Engineer: A histidine on a helix sits in the middle of the site this antibody Fv is modelled against. The protein is a WXG100 family type VII secretion target from Micromonosporaceae.

Target sequence: MTGPYLGMDPEQVRTMASQLTAGAQQVRDLASSLGAQIEATPWTGADRDQFLSDWQSYHVNSLLHVADAIDQASQKAVSNAEQQEQASA

Starting design: VH: EVQLQESGPSLVKPSQTLSLTCSVTGDSIKLQILNWIRKFPGNKLEYMGYIISEELTFYNPSLESRISITRDTSKNQYYLQLNSVTTEDTATYFCAREFSYFILEYWGQGTTLTVSS VL: QAVVTQESALTTSPGETVTLTCRSSTGAVSGFNTINWVQEKPDHLFTGLIGGTDTRAPGVPARFSGSLIGDKAALTITGAQTEDEAIYFCALLYNSQHVFGGGTKLTVL

Backbone model:
């Protein structure tokens, strides 16, 4: 098939998907880095204990859920690109 | 000492809507992530979905057309709604709160629903 | 689509080390699967033990450890105690949802 693709260019979609995966990993790296900074901060008392609890039970997992959703979108885009190549071959 | 407790009807007829409540004590739910899981007869677990906030929910695709998960932070409660139930929805329903790395740390004691004519 | 498989039952004795495994039908289990282990005791008493392969929930005894062994996820109980008699479920993350195995009944005699 020598003409333009119908609906998408698979190589450009795979490039975008790769960028999504890299972005998801950057979010995971941020979650880890911020967690380490929180743990290392010299701070004591009930307010610190509550902040750490909120981080561990909510904020870190909110970031990780977002990263996972981005990865899922990336995997779906790759699957769509593969289907388009098969239809265009 | 966070505690979760499910409540709702024990019997629902086919085609009706199931409505369950998860009541939380020991902490505010404003900064909690809650999951719904059900256990079928025969001990099979099925993940149903989670809620982070009013705008951030996830539903198992097999249930997506029928399920809604919401919360009311002023009552410290979460809600599960499952529309158009069938006998295949007969199960024990659990709410569970998250800890780091998606650990389902605390679970409620479960509430058993039977779907029968 | 993904099927998660566990041993149906295992027996151990107090003080022994026992390892439970969790296999995926889609291939080798990795850190991307965000492995979770959950304990069920009688009357639907569920407790999360391990997540993210080897992170213990607060208050979970150190005798519980998670790992990857070959192409499987594993839960190891080092020095099993009689109160560890329970059903253990693993869950692997696929497409933003937990996929549970069938559970392993651990008997401690």
């Amino acid at each position: 098939m020598t003409g333009p693709y119908l609906g998408m260019d698979p190589e450009q979609v795979r490039t975008m998907a790769s960028q999504l995966t890299a972005g998801a990993q950057q979010v995971r790296d941020l979650a880890s880095s911020l967690g380490a900074q929180i743990e290392a901060t010299p701070w004591t008392g009930a307010d610190r204990d509550q902040f750490l609890s909120d981080w561990q039970s909510y904020h870190v997992n909110s970031l990780l859920h977002v990263a996972d959703a981005i990865d899922q979108a990336s995997q779906k885009a790759v699957s769509n690109a593969e289907q388009q190549e098969q239809a265009s071959a | 000492e966070v505690q979760l407790q499910e409540s709702g009807p024990s019997l629902v007829k086919p085609s009706q809507t199931l409505s369950l409540t998860c009541s939380v004590t020991g902490d505010s739910i404003k900064l909690q992530i809650l999951n719904w899981i059900r256990k079928f007869p025969g001990n099979k677990l099925e993940y149903m979905g989670y809620i982070i906030s009013e705008e951030l929910t996830f539903y198992n695709p097999s249930l997506e057309s029928r399920i809604s998960i919401t919360r009311d932070t002023s009552k410290n409660q979460y809600y599960l709604q499952l529309n158009s139930v069938t006998t295949e929805d007969t199960a024990t329903y659990f709410c569970a709160r998250e800890f780091s790395y998606f650990i389902l740390e605390y679970w409620g004691q479960g509430t058993t629903l039977t779907v029968s004519s | 689509q993904a099927v998660v498989t566990q041993e149906s039952a295992l027996t151990t004795s107090p003080g022994e080390t026992v390892t439970l495994t969790c296999r995926s039908s889609t291939g080798a289990v990795s850190g991307f699967n965000t492995i979770n282990w959950v304990q069920e005791k009688p009357d639907h008493l569920f407790t999360g033990l391990i997540g993210g392969t080897d992170t213990r929930a607060p208050g979970v005894p150190a005798r519980f450890s998670g790992s990857l062994i070959g192409d499987k996820a594993a839960l190891t109980i080092t020095g099993a105690q009689t109160e560890d008699e329970a059903i253990y479920f693993c869950a692997l993350l696929y497409n933003s949802q937990h996929v549970f195995g069938g559970g392993t009944k651990l008997t401690v005699l």

Analyst: Every structure and effect on binding here comes from computation, not experiment. Numbering runs sequentially along each chain; binder residues carry VH or VL, and unprefixed ones are the target's. That histidine is H65, initially met by VH Y50, VH I52, VH E98 and VH F102. VH also covers Y58 and N61, while VL reaches D68 and Q72.

Engineer: I need a binder at least as good as the start. Does VH S100→A clear that bar?

Analyst: Yes, it is predicted to surpass it, and becomes the working design. In CDR-H3, serine's backbone hydrogen bond to Q56 gives way to alanine packing against that residue. VH F99 loses its contact with Q56, and VH Y101 those with N61 and L64, so the contacts don't explain the gain.

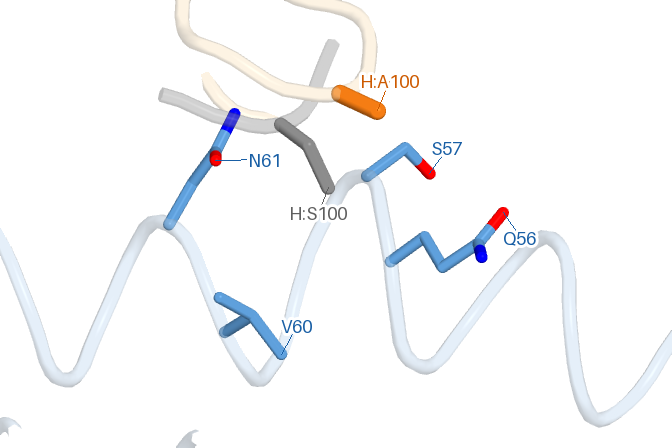
VH S100→A beside Q56, S57, V60 and N61, with the old side chain gray, the new one orange and target residues blue. In every panel, a dashed line is a polar contact in that particular model; the discussion ignores those that don't recur across predictions.

Engineer: Is VH Q32→L + VH F102→Y likely to hurt the interaction?

Analyst: No, the predicted interaction stays about the same, and the working design stands. VH position 32, in CDR-H1, only grazes Y58 either way. The CDR-H3 tyrosine still lies against L64 and H65, and adds hydrogen bonds to D68 and the L64 backbone. Those bonds bring no net gain in this pairing, though either swap could mask the other.

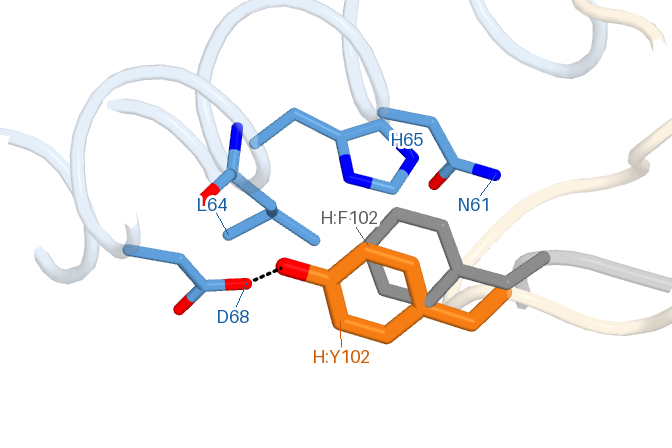
VH F102→Y with N61, L64, H65 and D68.

Engineer: Predict the effect of VH I52→L + VL S96→R on complex formation.

Analyst: It is predicted to be strongly disfavoured. VH I52, in CDR-H2, rests against Y58, S62 and H65, whereas VL S96, in CDR-L3, only brushes the target. No reliable arrangement emerges for this design. The isoleucine has more to lose, but the swaps aren't separated.

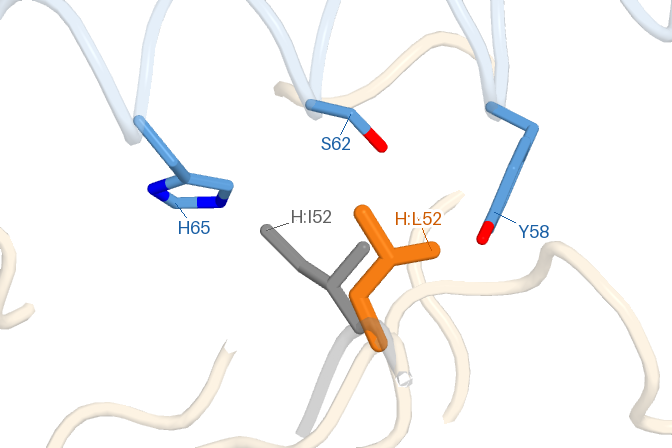
VH I52→L, laid onto the earlier design's pose, with Y58, S62 and H65.

Engineer: Would you expect VH F102→T + VL N95→H to destabilise the complex?

Analyst: Yes, the modelled complex is destabilised, so neither is kept. Threonine holds on to N61 but gives up the ring's contacts with L64 and H65. The CDR-L3 histidine keeps Q72 and also reaches Q75. Plausibly, that extra contact at the edge can't repay a side chain too short for the centre.

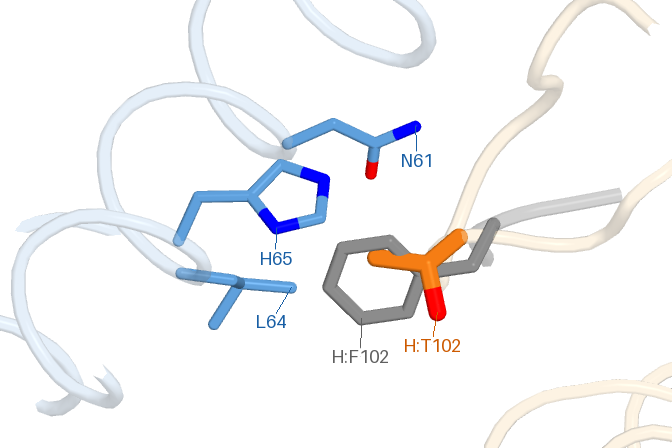
VH F102→T with N61, L64 and H65.

Engineer: Is VH L31→G at least as good as the working design?

Analyst: No, it is predicted to fall far short. This CDR-H1 leucine lies against D54 and Y58, while glycine scarcely reaches S57 and Y58. As a lone swap, it shows that the position matters, probably because leucine covers the Y58 ring. Glycine may also loosen the loop.

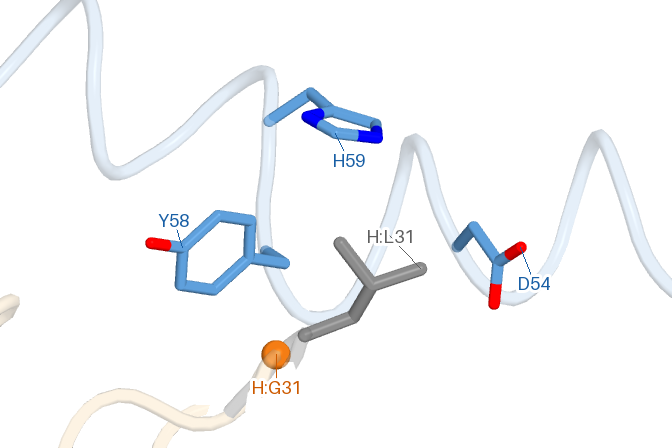
VH L31→G with D54, Y58 and H59.

Engineer: Is VH Q32→R + VH I33→V likely to harm the interaction?

Analyst: No, predicted binding is about level, and the working design stays. Arginine turns a glancing contact into a salt bridge with D54, a hydrogen bond to S53 and packing against S57. Next door, the smaller valine keeps Y58 but loses N61 and S62, and VH E98 loses its hydrogen bond to H65. Gains and losses may cancel.

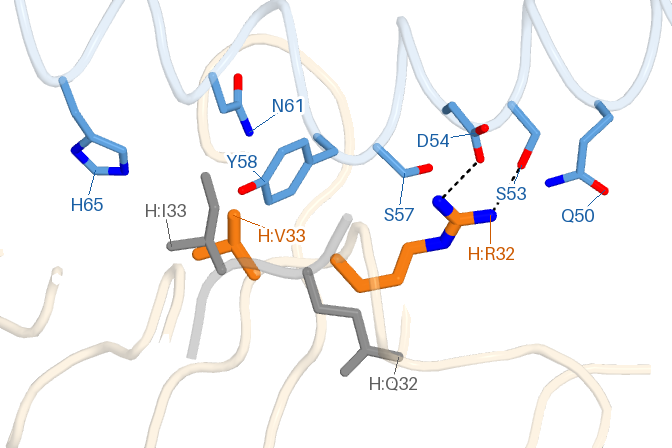
VH Q32→R + VH I33→V with target residues including S53, D54, S57, Y58 and N61.

Engineer: What does VH Q32→R + VH F102→L do to complex formation?

Analyst: Formation is predicted to be favoured, and both swaps join the working design. Arginine again engages S53, D54 and S57. Leucine preserves phenylalanine's packing against N61, L64 and H65, and its backbone hydrogen-bonds to N61. The likely benefit is a new charge pair with the centre still covered, but neither swap earns the credit alone.

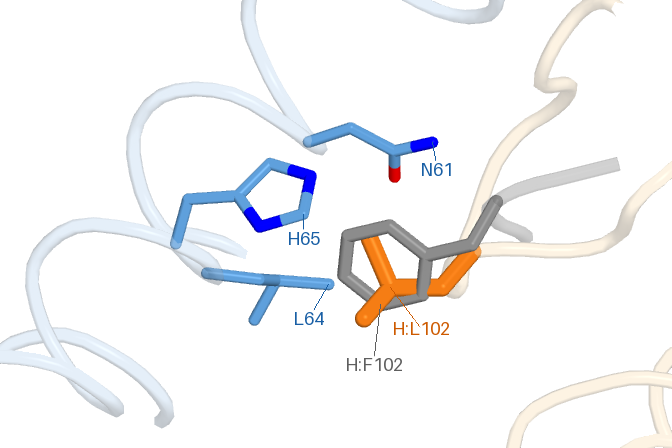
VH F102→L with N61, L64 and H65.

Engineer: Would VH F99→V + VL S96→G destabilise the complex?

Analyst: Yes, severely, by prediction. In CDR-H3, valine keeps the backbone hydrogen bond to N61 but loses the ring's contact with Q56. VH A100 also loses the backbone bond to Q56 it has regained in the working design. There, VL S96 makes side-chain hydrogen bonds to D68 and Q72, which glycine cannot. Either end of the site could account for the drop.

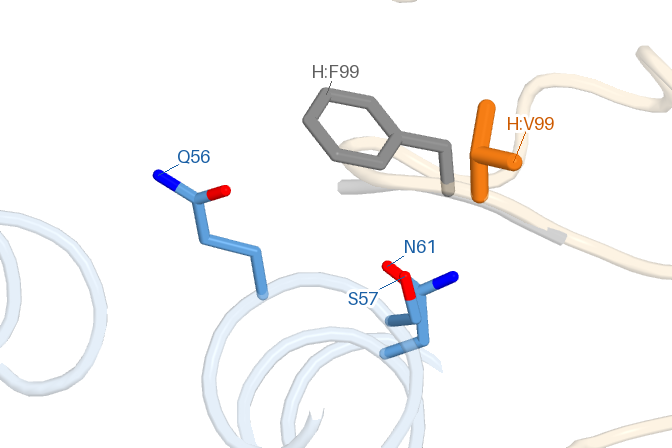
VH F99→V with Q56, S57 and N61.

Engineer: Does VH I33→P + VH F99→I at least match the working design?

Analyst: No, it is expected to fall far below it. The original residues meet Y58, N61 and Q56, but their replacements can't be placed with confidence. Proline may distort CDR-H1, and isoleucine, branched near the backbone like valine, may be a poor substitute for the ring against Q56.

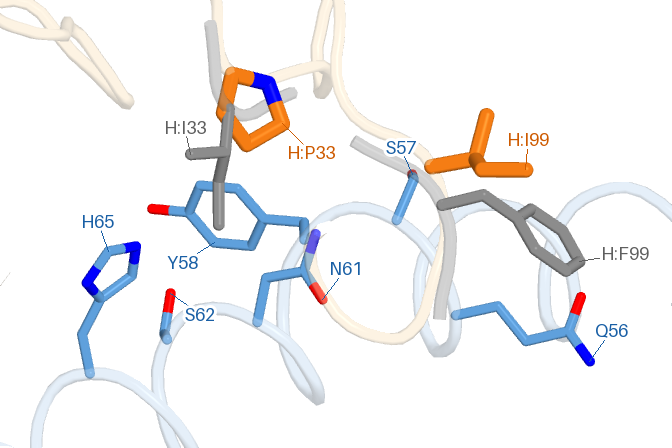
VH I33→P + VH F99→I with Q56, S57, Y58, N61, S62 and H65.

Engineer: Is VH L102→Y + VL S96→R likely to hurt the interaction?

Analyst: No, it is predicted to help, and both are carried forward. Tyrosine covers N61, L64 and H65 as leucine does, but extends to D68, hydrogen-bonding to H65, D68 and the backbone of L64 and H65. Arginine gives up serine's bonds to D68, keeps one to Q72, and lies along D68, A69 and Q72, where its charge may suit the acidic D68. Its acceptance here suggests that VH I52→L is the liability in their earlier pairing, though the background differs.

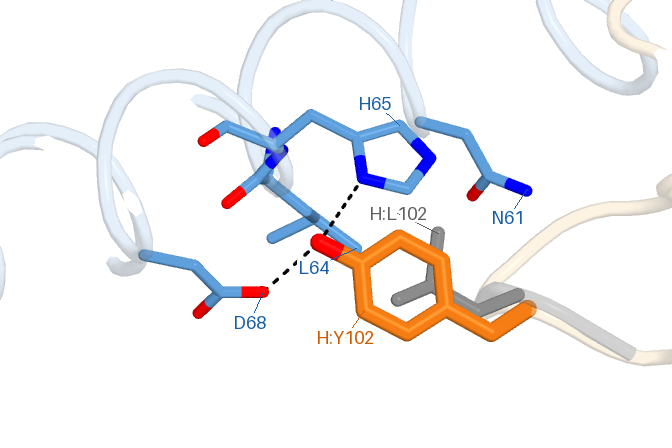
VH L102→Y with N61, L64, H65 and D68.

Engineer: Predict how VH I33→Q + VH Y101→K affects complex formation.

Analyst: It is computed to be heavily disfavoured. VH I33 sits against Y58 and N61, and VH Y101, in CDR-H3, against L64. No trustworthy geometry results, so it is only an inference that flexible polar side chains suit Y58 and L64 poorly.

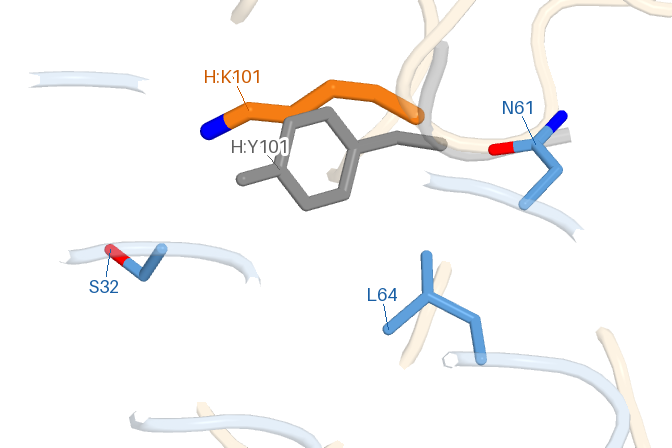
VH Y101→K, laid onto the earlier design's pose, with S32, N61 and L64.

Engineer: Would you expect VH R32→V + VH I52→Y to destabilise the complex?

Analyst: Yes, a large destabilisation is predicted, with no dependable bound structure. Valine cannot reproduce arginine's bonds to S53 and D54, and tyrosine may be too bulky for isoleucine's place by Y58 and H65. Either could be enough.

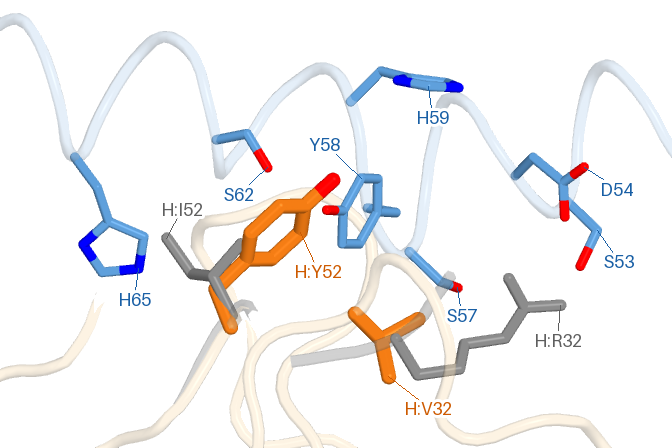
VH R32→V + VH I52→Y, laid onto the earlier design's pose, with target residues including S53, D54, Y58 and H65.

Engineer: Does VH Y102→F + VL R96→S clear the working design's bar?

Analyst: No, it is predicted to fall short. Both positions return to their starting residues. Phenylalanine still covers N61, L64 and H65, but loses D68 and tyrosine's hydrogen bonds, while serine only skims D68, A69 and Q72. This suggests that engaging the D68 end matters, without showing which swap counts more.

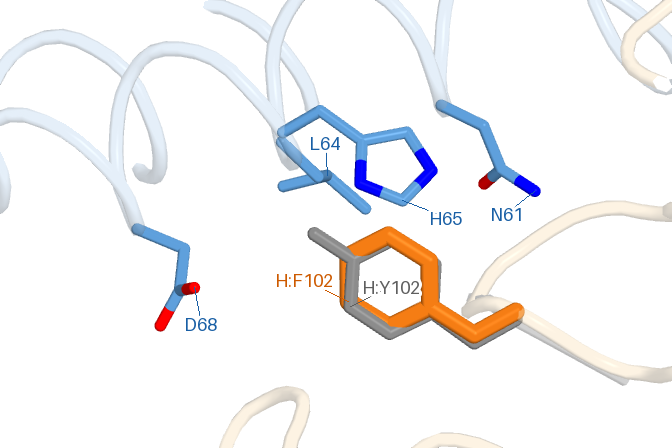
VH Y102→F with N61, L64, H65 and D68.

Engineer: Is VH R32→F likely to harm the interaction?

Analyst: Yes, predicted binding suffers badly, and the new contacts can't be resolved. This swap isolates the arginine. Phenylalanine is large too, but offers no charge for D54 or side-chain donor for S53. Since glutamine and leucine are tolerated earlier without a salt bridge, the rigid ring may also fit poorly.

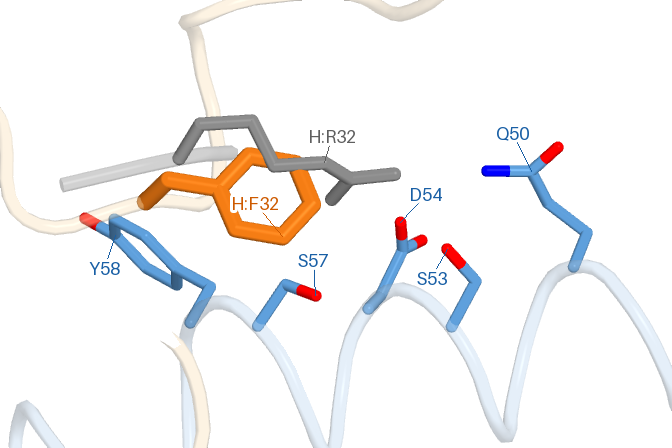
VH R32→F, laid onto the earlier design's pose, with Q50, S53, D54, S57 and Y58.

Engineer: What is the prediction for complex formation with VH Y50→W?

Analyst: It is predicted to be strongly disfavoured. This CDR-H2 tyrosine leans on H65, and tryptophan yields no convincing placement. Being aromatic isn't enough; perhaps the larger ring crowds the residues gathered around H65.

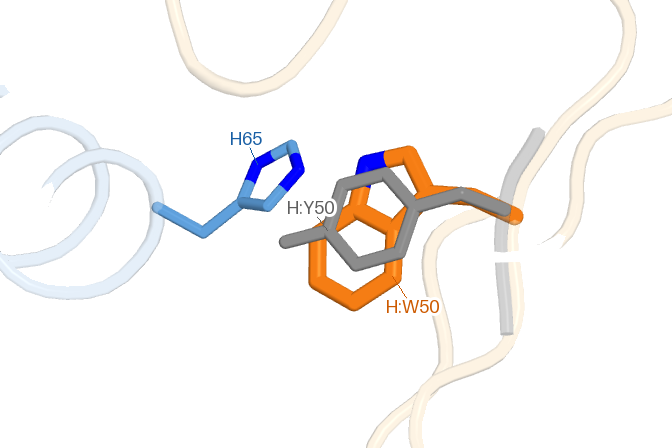
VH Y50→W, laid onto the earlier design's pose, with H65.

Engineer: Would VH R97→V + VH Y102→V destabilise the complex?

Analyst: Yes, the modelled complex is greatly destabilised and its geometry uncertain. Valine is probably too short to replace tyrosine's span from N61 to D68. VH R97 hardly contacts S57, but it sits at the base of CDR-H3 and might support the loop, so it can't be ruled out.

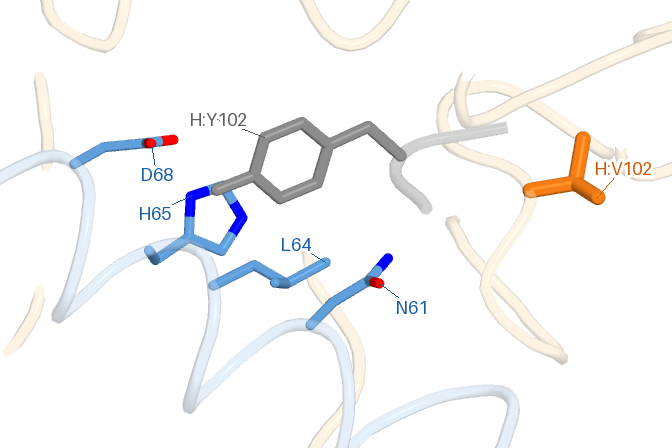
VH Y102→V, laid onto the earlier design's pose, with N61, L64, H65 and D68.

Engineer: Is VH Y102→Q at least as good as the working design?

Analyst: No, it is predicted to be far worse, with no reliable contacts to read. Glutamine can form hydrogen bonds, yet doesn't replace tyrosine. The position probably needs a broad nonpolar surface against L64 and H65, which tyrosine, phenylalanine and leucine all supply.

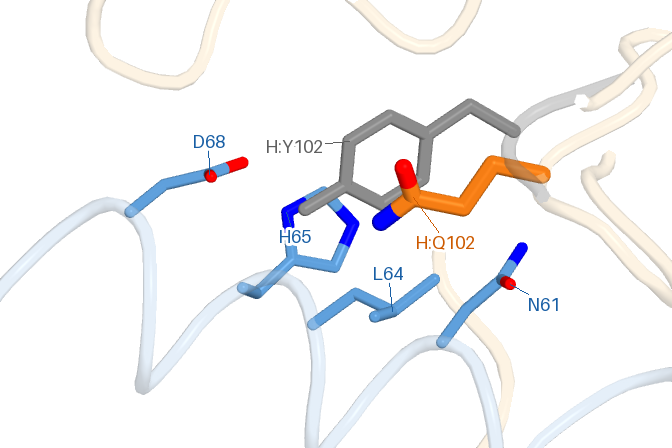
VH Y102→Q, laid onto the earlier design's pose, with N61, L64, H65 and D68.

Engineer: Which design is best overall?

Analyst: The one carrying VH Q32→R + VH S100→A + VH F102→Y + VL S96→R. It is predicted to bind far better than the start, with a confidently modelled interface.

Final design: VH: EVQLQESGPSLVKPSQTLSLTCSVTGDSIKLRILNWIRKFPGNKLEYMGYIISEELTFYNPSLESRISITRDTSKNQYYLQLNSVTTEDTATYFCAREFAYYILEYWGQGTTLTVSS VL: QAVVTQESALTTSPGETVTLTCRSSTGAVSGFNTINWVQEKPDHLFTGLIGGTDTRAPGVPARFSGSLIGDKAALTITGAQTEDEAIYFCALLYNRQHVFGGGTKLTVL

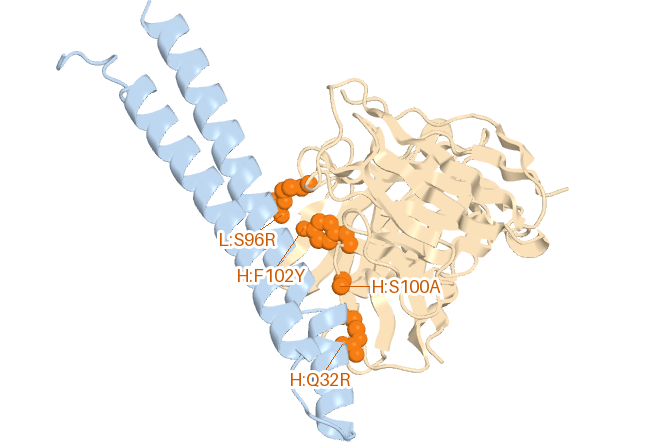
The whole final complex, with the target pale blue, the binder pale orange and side chains that differ from the start as orange spheres.

Engineer: What does this target want from a binder?

Analyst: The predictions favour close packing from Y58 to H65, flanked by positive charge near D54 and D68. At the centre, they favour tyrosine at VH 102, covering L64 and H65 and bonding to D68, paired with arginine at VL 96. At the other end, they favour arginine at VH 32 for S53 and D54, and a small alanine at VH 100 by Q56.

They also favour keeping aliphatic VH L31, VH I33 and VH I52 around Y58, and aromatic VH Y50, VH F99 and VH Y101 against H65, Q56 and L64 respectively. Of those, only VH L31 and VH Y50 are tested alone. VH E98 bonds to N61 and H65 but is never varied.

The predictions argue against glycine at VH 31, phenylalanine at VH 32, tryptophan at VH 50, and short or flexible polar side chains at VH 102. New polar contacts appear to pay only when the central packing is kept.